# Antibody recognition of FAD assembly factor SdhE

The target was FAD assembly factor SdhE: MTEPAETRLKRLRMRSMRRGIKEMDILLMRFSEARLATLTPAELDLYEVLLEENDQDLYQWVTGQTDPPEHLAPLIAQVRAVSTG

The starting antibody Fv, with its heavy chain (HC) and light chain (LC) each numbered sequentially, was: VH: EVKLEESGGGLVQPGGSMKLSCVASGFTLNILIANWVRQSPEKGLDWVAEIFSLGGSAVTHYAESVKGRFTISRDDSKNSVYLQMNNLRPEDTGIYYCTPDLGNPLYWGQGTLVTVSA VL: DVVMTQTPLSLPVSLGDQASISCRSSQSLLYSYGSNLLHWFLQKPGQSPKLLIYKISNRASGVPERFSGSGSGTDFTLKISRVEAEDLGVYFCSQDDLYSMTFGGGTKLEIK

The two are predicted to dock like this:
Amino acid sequence: MTEPAETRLKRLRMRSMRRGIKEMDILLMRFSEARLATLTPAELDLYEVLLEENDQDLYQWVTGQTDPPEHLAPLIAQVRAVSTG
Amino acid sequence: EVKLEESGGGLVQPGGSMKLSCVASGFTLNILIANWVRQSPEKGLDWVAEIFSLGGSAVTHYAESVKGRFTISRDDSKNSVYLQMNNLRPEDTGIYYCTPDLGNPLYWGQGTLVTVSA
Amino acid sequence: DVVMTQTPLSLPVSLGDQASISCRSSQSLLYSYGSNLLHWFLQKPGQSPKLLIYKISNRASGVPERFSGSGSGTDFTLKISRVEAEDLGVYFCSQDDLYSMTFGGGTKLEIK
Repeated sequence: MTEPAETRLKRLRMRSMRRGIKEMDILLMRFSEARLATLTPAELDLYEVLLEENDQDLYQWVTGQTDPPEHLAPLIAQVRAVSTG
Repeated sequence: EVKLEESGGGLVQPGGSMKLSCVASGFTLNILIANWVRQSPEKGLDWVAEIFSLGGSAVTHYAESVKGRFTISRDDSKNSVYLQMNNLRPEDTGIYYCTPDLGNPLYWGQGTLVTVSA
Repeated sequence: DVVMTQTPLSLPVSLGDQASISCRSSQSLLYSYGSNLLHWFLQKPGQSPKLLIYKISNRASGVPERFSGSGSGTDFTLKISRVEAEDLGVYFCSQDDLYSMTFGGGTKLEIK
């Protein structure tokens, strides 16, 4: 069953702004507001994978304290770029 | 263990200026969010300002009572947060806490006392 | 500008009593970004505030099970099932909507 595109975007926005720590709320809220509606289906699939990661790992990856997994690195870079740029 | 050290408080006359500093250490996460919160017997806890800083870029928010008079800033290389306070008023008197978020809501330092009195 | 109203201002108790402290927001917190950023702090005499409960109901590390938080919308409650001497002090709630933060006026828990 394929989820409608508009429903998918609403669900992902909610997940982006309901994290376990405030830092991730802010980072993902800003990314979702700036980019979510323009992501390709493949990028949305990858964003869903990113959203399953725990907040402490995401925090360290976005700040550059540790390296993200290679498959998430491009998207983590975009998350960072929205907040830096 | 996390350590926060506020400094720069003291006695100042109304209309004066003062700069507070806060140095954080003893943590494993880079600080993205820091706040200044003040406490007085008359007003209780009163949020002053917040800075979100990443990669040299910063977004700030201020309580309405301090907008235009106070500036929060950060030096990422020194793990430090600052509060420049101008045109101080007696109602700004209180203990000022540096309260970064370090993956958990609000860590609190010991505070630095600011007294604005003639 | 979300106003947080705490009641009571002072709560005299006997040791072993149950205590209940209320925090009410002027706007519903259900629809804020960073939903449920409602926290409770305890400030003991001569000390800085310390986190007790975060995000309505989660106990911070080292906080005894006798502390619990609950609530939604505009009404939030901190309960202490059996008050002990180390629980005395001033309790504050706070909310954070990612743009500003506001605190309740505090509730002093003290011995009768």

All structures and effects on binding described here were computed predictions, not measurements.

## LC CDR1 and HC CDR3 around target K22 and E23

The first candidate carried LC L37Y, replacing a leucine that only grazed target D25. It was predicted to bind better and became the parent, the design on which further edits were made. The tyrosine lay against target K22 and hydrogen-bonded to its backbone and to target D25. Its longer reach and hydroxyl probably suited a polar patch to which leucine could offer no side-chain hydrogen bond.

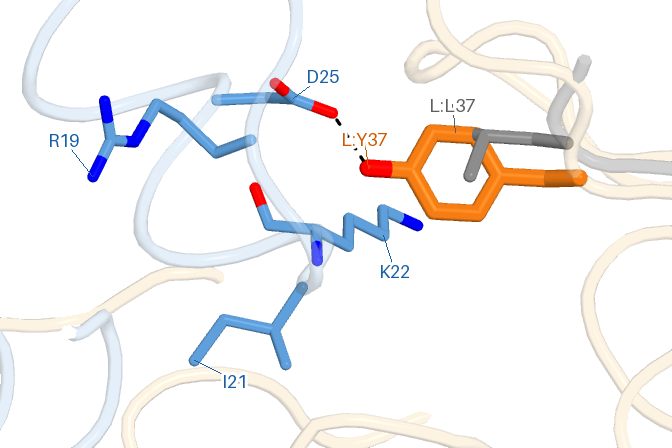
LC L37Y is shown with target R19, I21, K22 and D25, with the old side chain gray, the new one orange and the target residues blue. In every panel, a dashed line is a polar contact in that particular model; some don't hold up in repeat predictions, and the text doesn't count them.

HC G103K put a lysine in place of a glycine whose backbone hydrogen-bonded to target E23. The predicted effect was strongly negative, and the parent was kept. The lysine found no lasting partner, while HC T28 and L29 lost their target contacts. A positive charge near a glutamate looks attractive, but in this parent the added side chain apparently disturbed the fit.

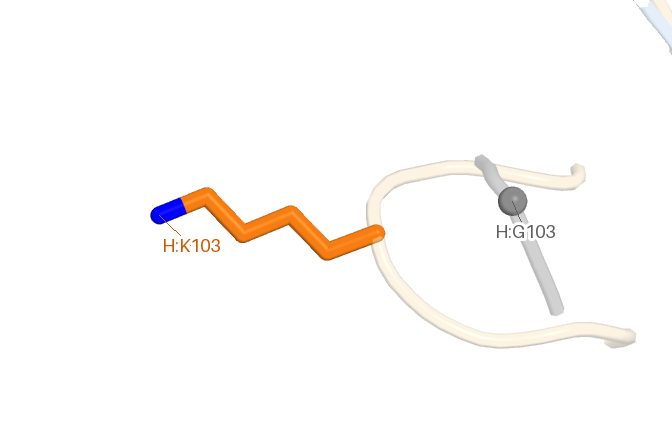
HC G103K is shown with the old binder laid onto the new pose and no target residue near enough to draw.

## The HC loops along target I26, Y59 and Q65

The next candidate combined HC N30S/I31L/D101W. HC N30 had made backbone hydrogen bonds to target Y59 and Q65, HC I31 had brushed target Y59, and HC D101 had sat near the like-charged target E23. By the model, binding became far less likely. The complex could not be placed reliably, leaving no contacts from which to identify the responsible edit.

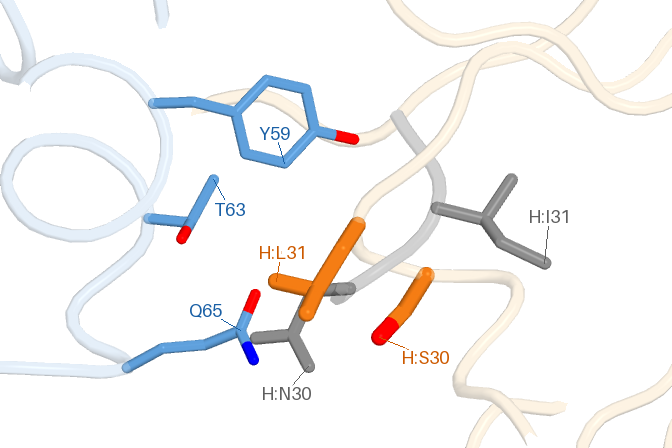
HC N30S/I31L is shown with target Y59, T63 and Q65, the candidate laid onto the parent's pose.

HC F52W enlarged a ring that rested against target I26, L27 and R30. This candidate was predicted to bind far worse. No dependable binding arrangement emerged; possibly the space against this helix accommodated a phenyl ring but not the broader indole.

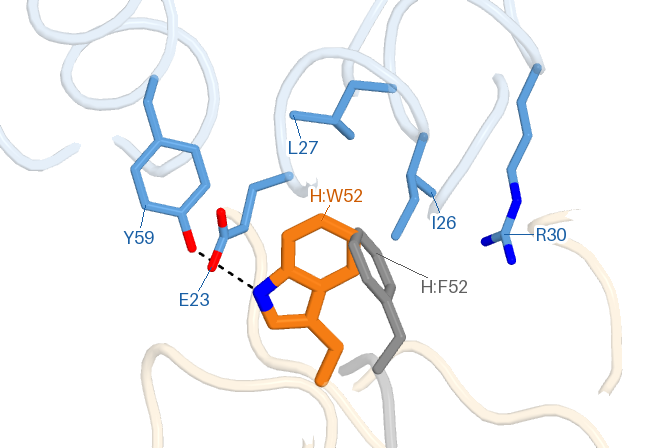
HC F52W is shown with target E23, I26, L27, R30 and Y59.

HC I33Q/G55S was tried together with LC Y33I. In the parent, HC I33 lay against target K22 and E23, HC G55 skimmed target R80 and T84, and LC Y33 contacted target M17. The predicted effect was large and negative, and the model left the docking uncertain. Losing nonpolar surface at HC 33 or the ring at LC 33 could have mattered, but no edit was tested separately.

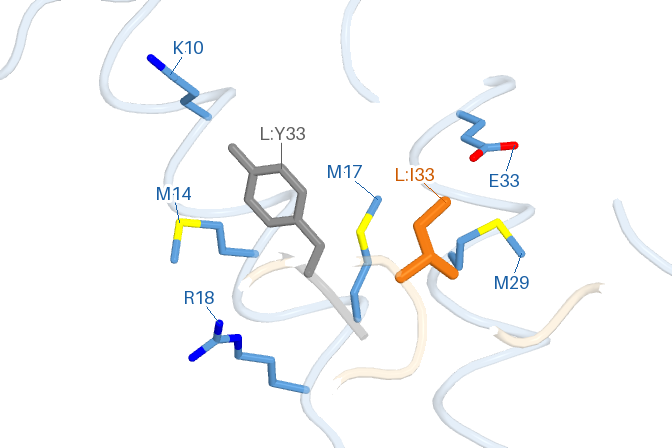
LC Y33I is shown with target M14, M17, R18, M29 and E33.

HC L29S/G103K shortened a leucine that touched target Y59 and Q60 and again replaced the glycine bonded to target E23. The pair was predicted to bind much worse. Neither new residue held a stable contact, and the backbone bonds from HC T28 and N30 to target Q65 disappeared. The lysine alone had already been enough for a large loss.

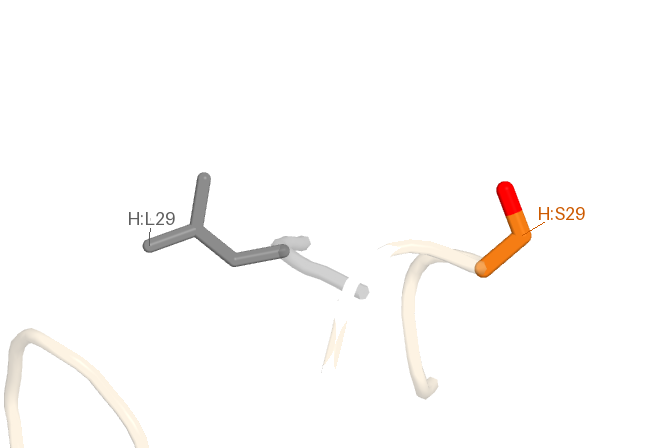
HC L29S is shown with the old binder laid onto the new pose and no target residue within drawing range.

Another candidate paired HC G103S, at the glycine bonded to target E23, with LC Y37L, which removed the tyrosine engaging target K22 and D25. The model made it far less likely to bind. The leucine touched target K22 without hydrogen bonding, the serine had no consistent partner, and the backbone bonds to target Q65 were again lost. Undoing the tyrosine probably explained part of the decline, so the serine's share was unclear.

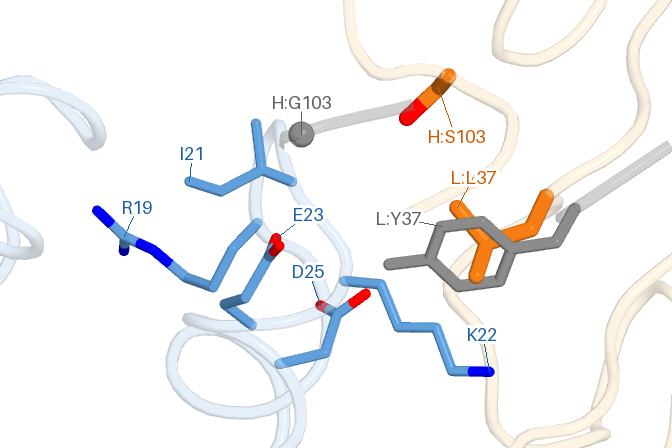
LC Y37L and HC G103S are shown with target R19, I21, K22, E23 and D25.

HC L29S was then made alone, removing the leucine that lay against target Y59 and Q60. Its predicted effect was negative. The serine still touched target Y59 and added a hydrogen bond to target Q65, but packing with target Q60 was lost, as was that between HC N30 and target Q65. The new bond apparently did not repay the lost surface contact.

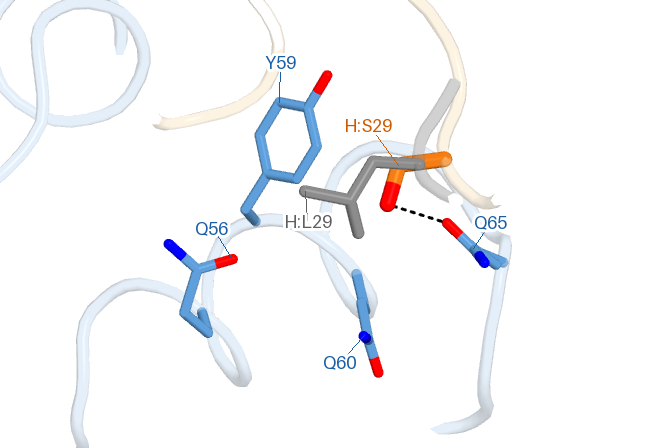
HC L29S is shown with target Q56, Y59, Q60 and Q65.

HC N30R replaced the asparagine that leaned on target Q65 and bonded through its backbone to target Y59 and Q65. Predicted binding was far worse. The arginine merely grazed target Q65, and both bonds were gone, despite new LC contacts with target I26 and E33. A side chain can influence where its own backbone sits, which may have happened here.

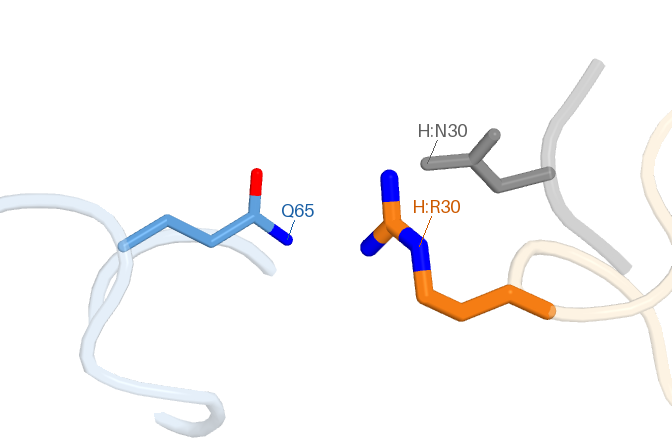
HC N30R is shown with target Q65, the old binder laid onto the new pose.

HC N30Y/L54V came with LC S35I. Besides the same asparagine, these edits replaced a leucine nestled against target T63, R80 and T84 and a serine bonded to the backbone of target R19. The candidate was much less likely to bind, by the model, and gave no trustworthy complex. Valine has less reach than leucine and isoleucine lacks a hydroxyl, but the cause remained unresolved.

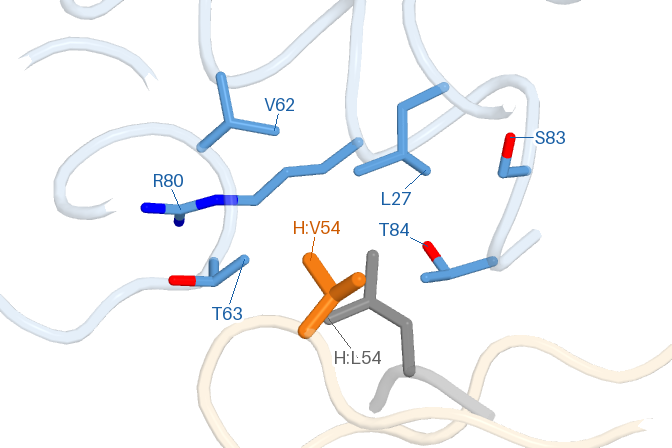
HC L54V is shown with target L27, V62, T63, R80, S83 and T84.

## The loops facing target K22 and the adjoining helix

HC F52W/D101A was combined with LC Y37S. The old residues were, respectively, the ring against target I26, L27 and R30, the acid near target E23, and the tyrosine bonded to target K22 and D25. The predicted effect was strongly negative, with no reliable docking. Any relief of charge repulsion by alanine could have been masked by the previously unfavorable tryptophan and the loss of the tyrosine.

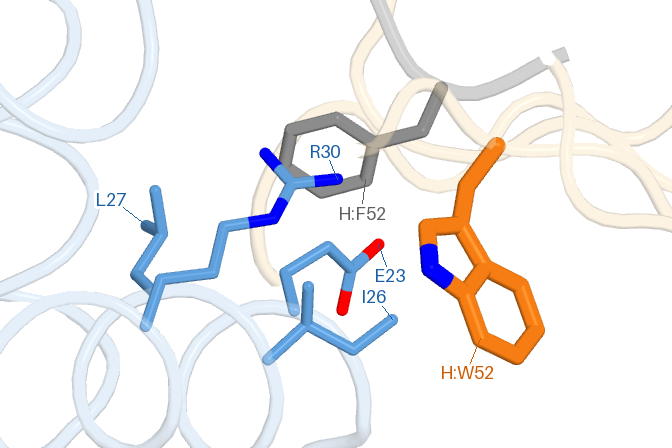
HC F52W is shown with target E23, I26, L27 and R30.

The parent, still carrying only LC L37Y, next received HC L29S/D101E and LC Y99W. HC L29 had touched target Y59 and Q60, HC D101 had been close to target E23, and LC Y99 had lacked a steady partner. This candidate was predicted to bind better, and all three edits were carried forward.

HC E101 formed a salt bridge with target K22, LC W99 reached target M29, and HC L102 settled against target Y59, while HC S29 made only glancing contacts. An extra methylene plausibly let the acid reach an opposite charge, and the larger ring offered a surface suited to methionine. Neither could be credited separately, and the serine, unfavorable alone, may simply have been carried along.

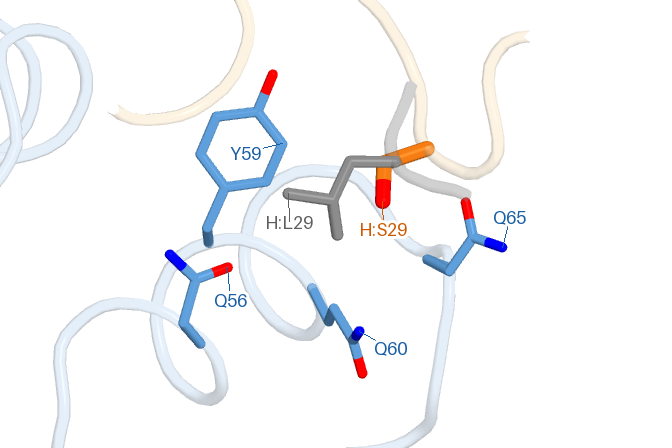
HC L29S is shown beside target Q56, Y59, Q60 and Q65.

HC N30D/L32Y/N104I followed. In the new parent, HC N30 bonded to target Y59 and T63, HC L32 lay among target E23, Y59 and T63, and HC N104 had no persistent contact. Binding was predicted to be far worse. The aspartate and isoleucine held no stable contacts, the tyrosine kept target E23 and T63 but lost Y59, and the bond from HC G103 to target E23 vanished. Crowding by the ring or the added negative charge could have loosened this region.

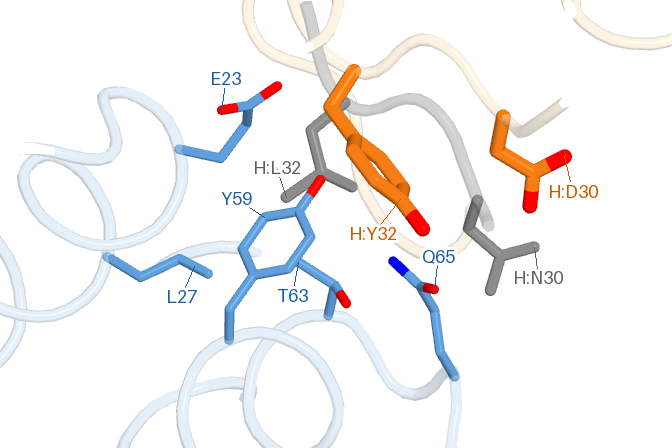
HC N30D/L32Y is shown with target E23, L27, Y59, T63 and Q65.

HC F52L/L54N altered two CDR2 residues, the first resting on target I26 and L27 and the second on target T63, R80 and T84. The model rated this candidate far less likely to bind. The antibody shifted, with HC L52 retaining only target L27 and HC N54 making no regular contact. A new salt bridge from HC E50 to target R30 apparently could not make up for the diminished hydrophobic patch.

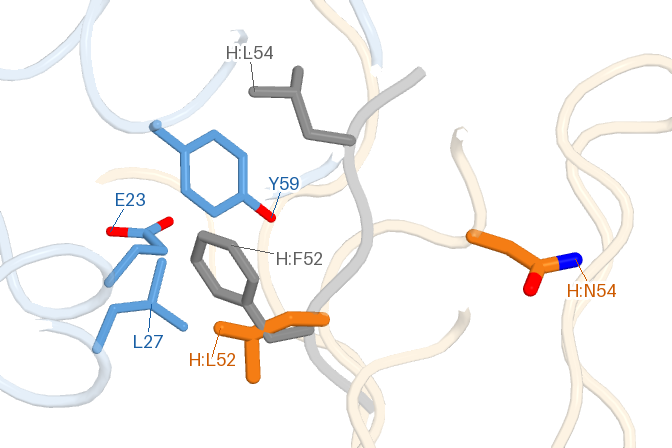
HC F52L/L54N is shown with target E23, L27 and Y59, the old binder laid onto the new pose.

## HC CDR3 and CDR1 beside target Y59 and T63

HC G103K was tried on the current parent, where the glycine still bonded to target E23. Predicted binding was essentially unchanged, and the glycine was retained. This time the lysine preserved the backbone bond, lay along target I21, Q56 and Y59, and hydrogen-bonded to target Q56. The intervening edits, perhaps the nearby HC D101E, seemed to have made it tolerable. The contacts did not explain why it brought no gain.

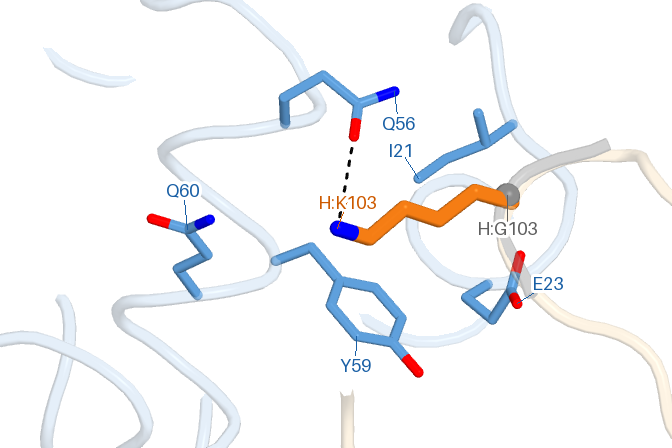
HC G103K is shown with target I21, E23, Q56, Y59 and Q60.

HC N30R/P105K replaced the asparagine bonded to target Y59 and T63, along with a CDR3 proline that had no stable target contact. The predicted effect was positive, and this candidate became the parent. The arginine kept the backbone bond to target Y59 and the packing against T63, though not the hydrogen bond to T63. The lysine found no steady partner.

Elsewhere, HC I33 gained target I26, and HC F52 and L54 both reached target S83. The benefit may therefore have been indirect, perhaps through a change in loop shape on removing proline, although the edits were not separated. The contrast with HC N30R in the earlier parent suggested that the arginine's effect depended on the surrounding sequence.

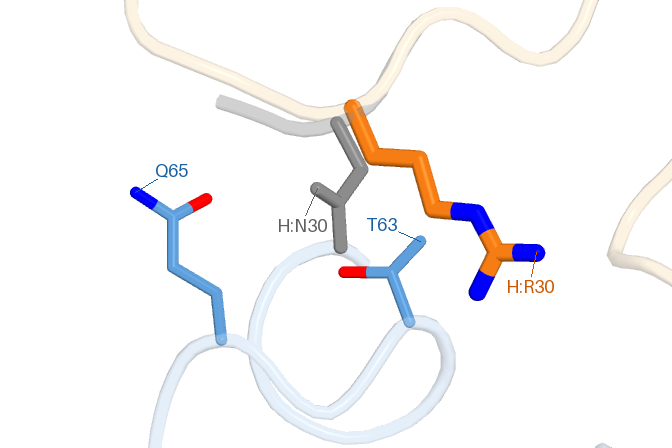
HC N30R is shown with target T63 and Q65.

HC R30T exchanged that arginine, with its contacts to target Y59 and T63, for a short, uncharged residue. By the model, the candidate was about as likely to bind, and the parent stayed. Threonine made the same backbone bond and packing contact, suggesting that neither the charge nor the length of arginine was needed.

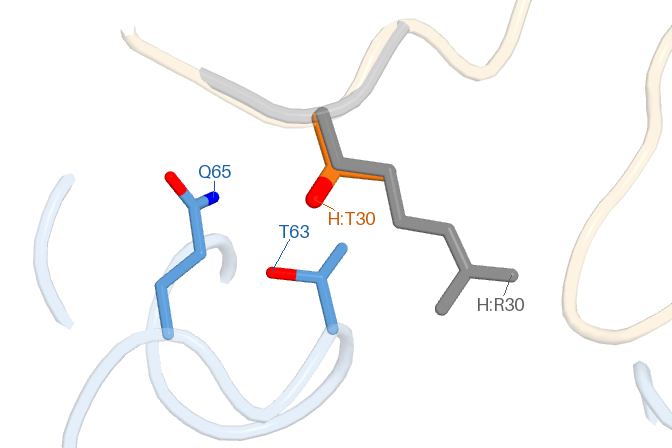
HC R30T is shown with target T63 and Q65.

## The interface as a whole

The best design carried HC L29S/N30R/D101E/P105K and LC L37Y/Y99W. It was predicted to bind far better than the start, with a confidently modelled interface.

Its sequence was: VH: EVKLEESGGGLVQPGGSMKLSCVASGFTSRILIANWVRQSPEKGLDWVAEIFSLGGSAVTHYAESVKGRFTISRDDSKNSVYLQMNNLRPEDTGIYYCTPELGNKLYWGQGTLVTVSA VL: DVVMTQTPLSLPVSLGDQASISCRSSQSLLYSYGSNYLHWFLQKPGQSPKLLIYKISNRASGVPERFSGSGSGTDFTLKISRVEAEDLGVYFCSQDDLWSMTFGGGTKLEIK

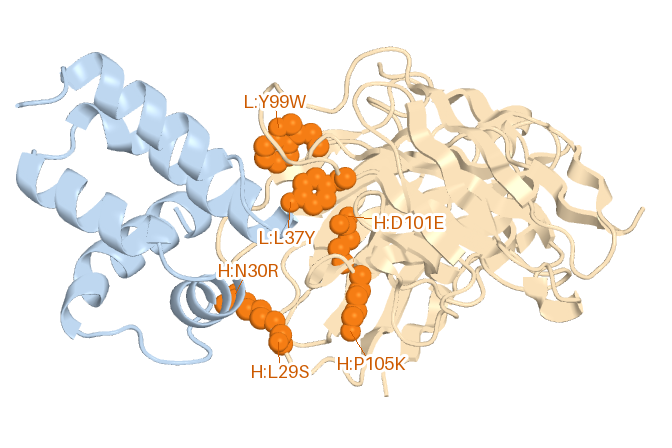
The final complex is shown with the target pale blue, the binder pale orange and the side chains that differ from the start as orange spheres.

The predictions favored a binder that surrounded target K22 with acids, at HC E50, HC E101 and LC D96, and placed a tyrosine at LC 37 to bond with target D25 and the neighboring backbone. Around this polar center they favored hydrophobic packing: HC L32 and I33 across target E23, HC F52 on target I26 and L27, and HC L54 against target T63 and the helix bearing R80 to T84. LC Y33, L98 and W99 extended the cover over target M17, I26 and M29. Several of these roles rested on modelled contacts rather than isolated edits.

The favored designs also kept backbone hydrogen bonds from HC 28, 30 and 103 to target Q65, Y59 and E23, respectively. HC 30 and 103 accepted different side chains when their bonds survived, with glycine the safest choice at HC 103. The predictions argued against tryptophan at HC 52, reducing the hydrophobic pair at HC 52 and 54, giving up LC Y37, or adding a side-chain contact at the expense of established packing and backbone bonds.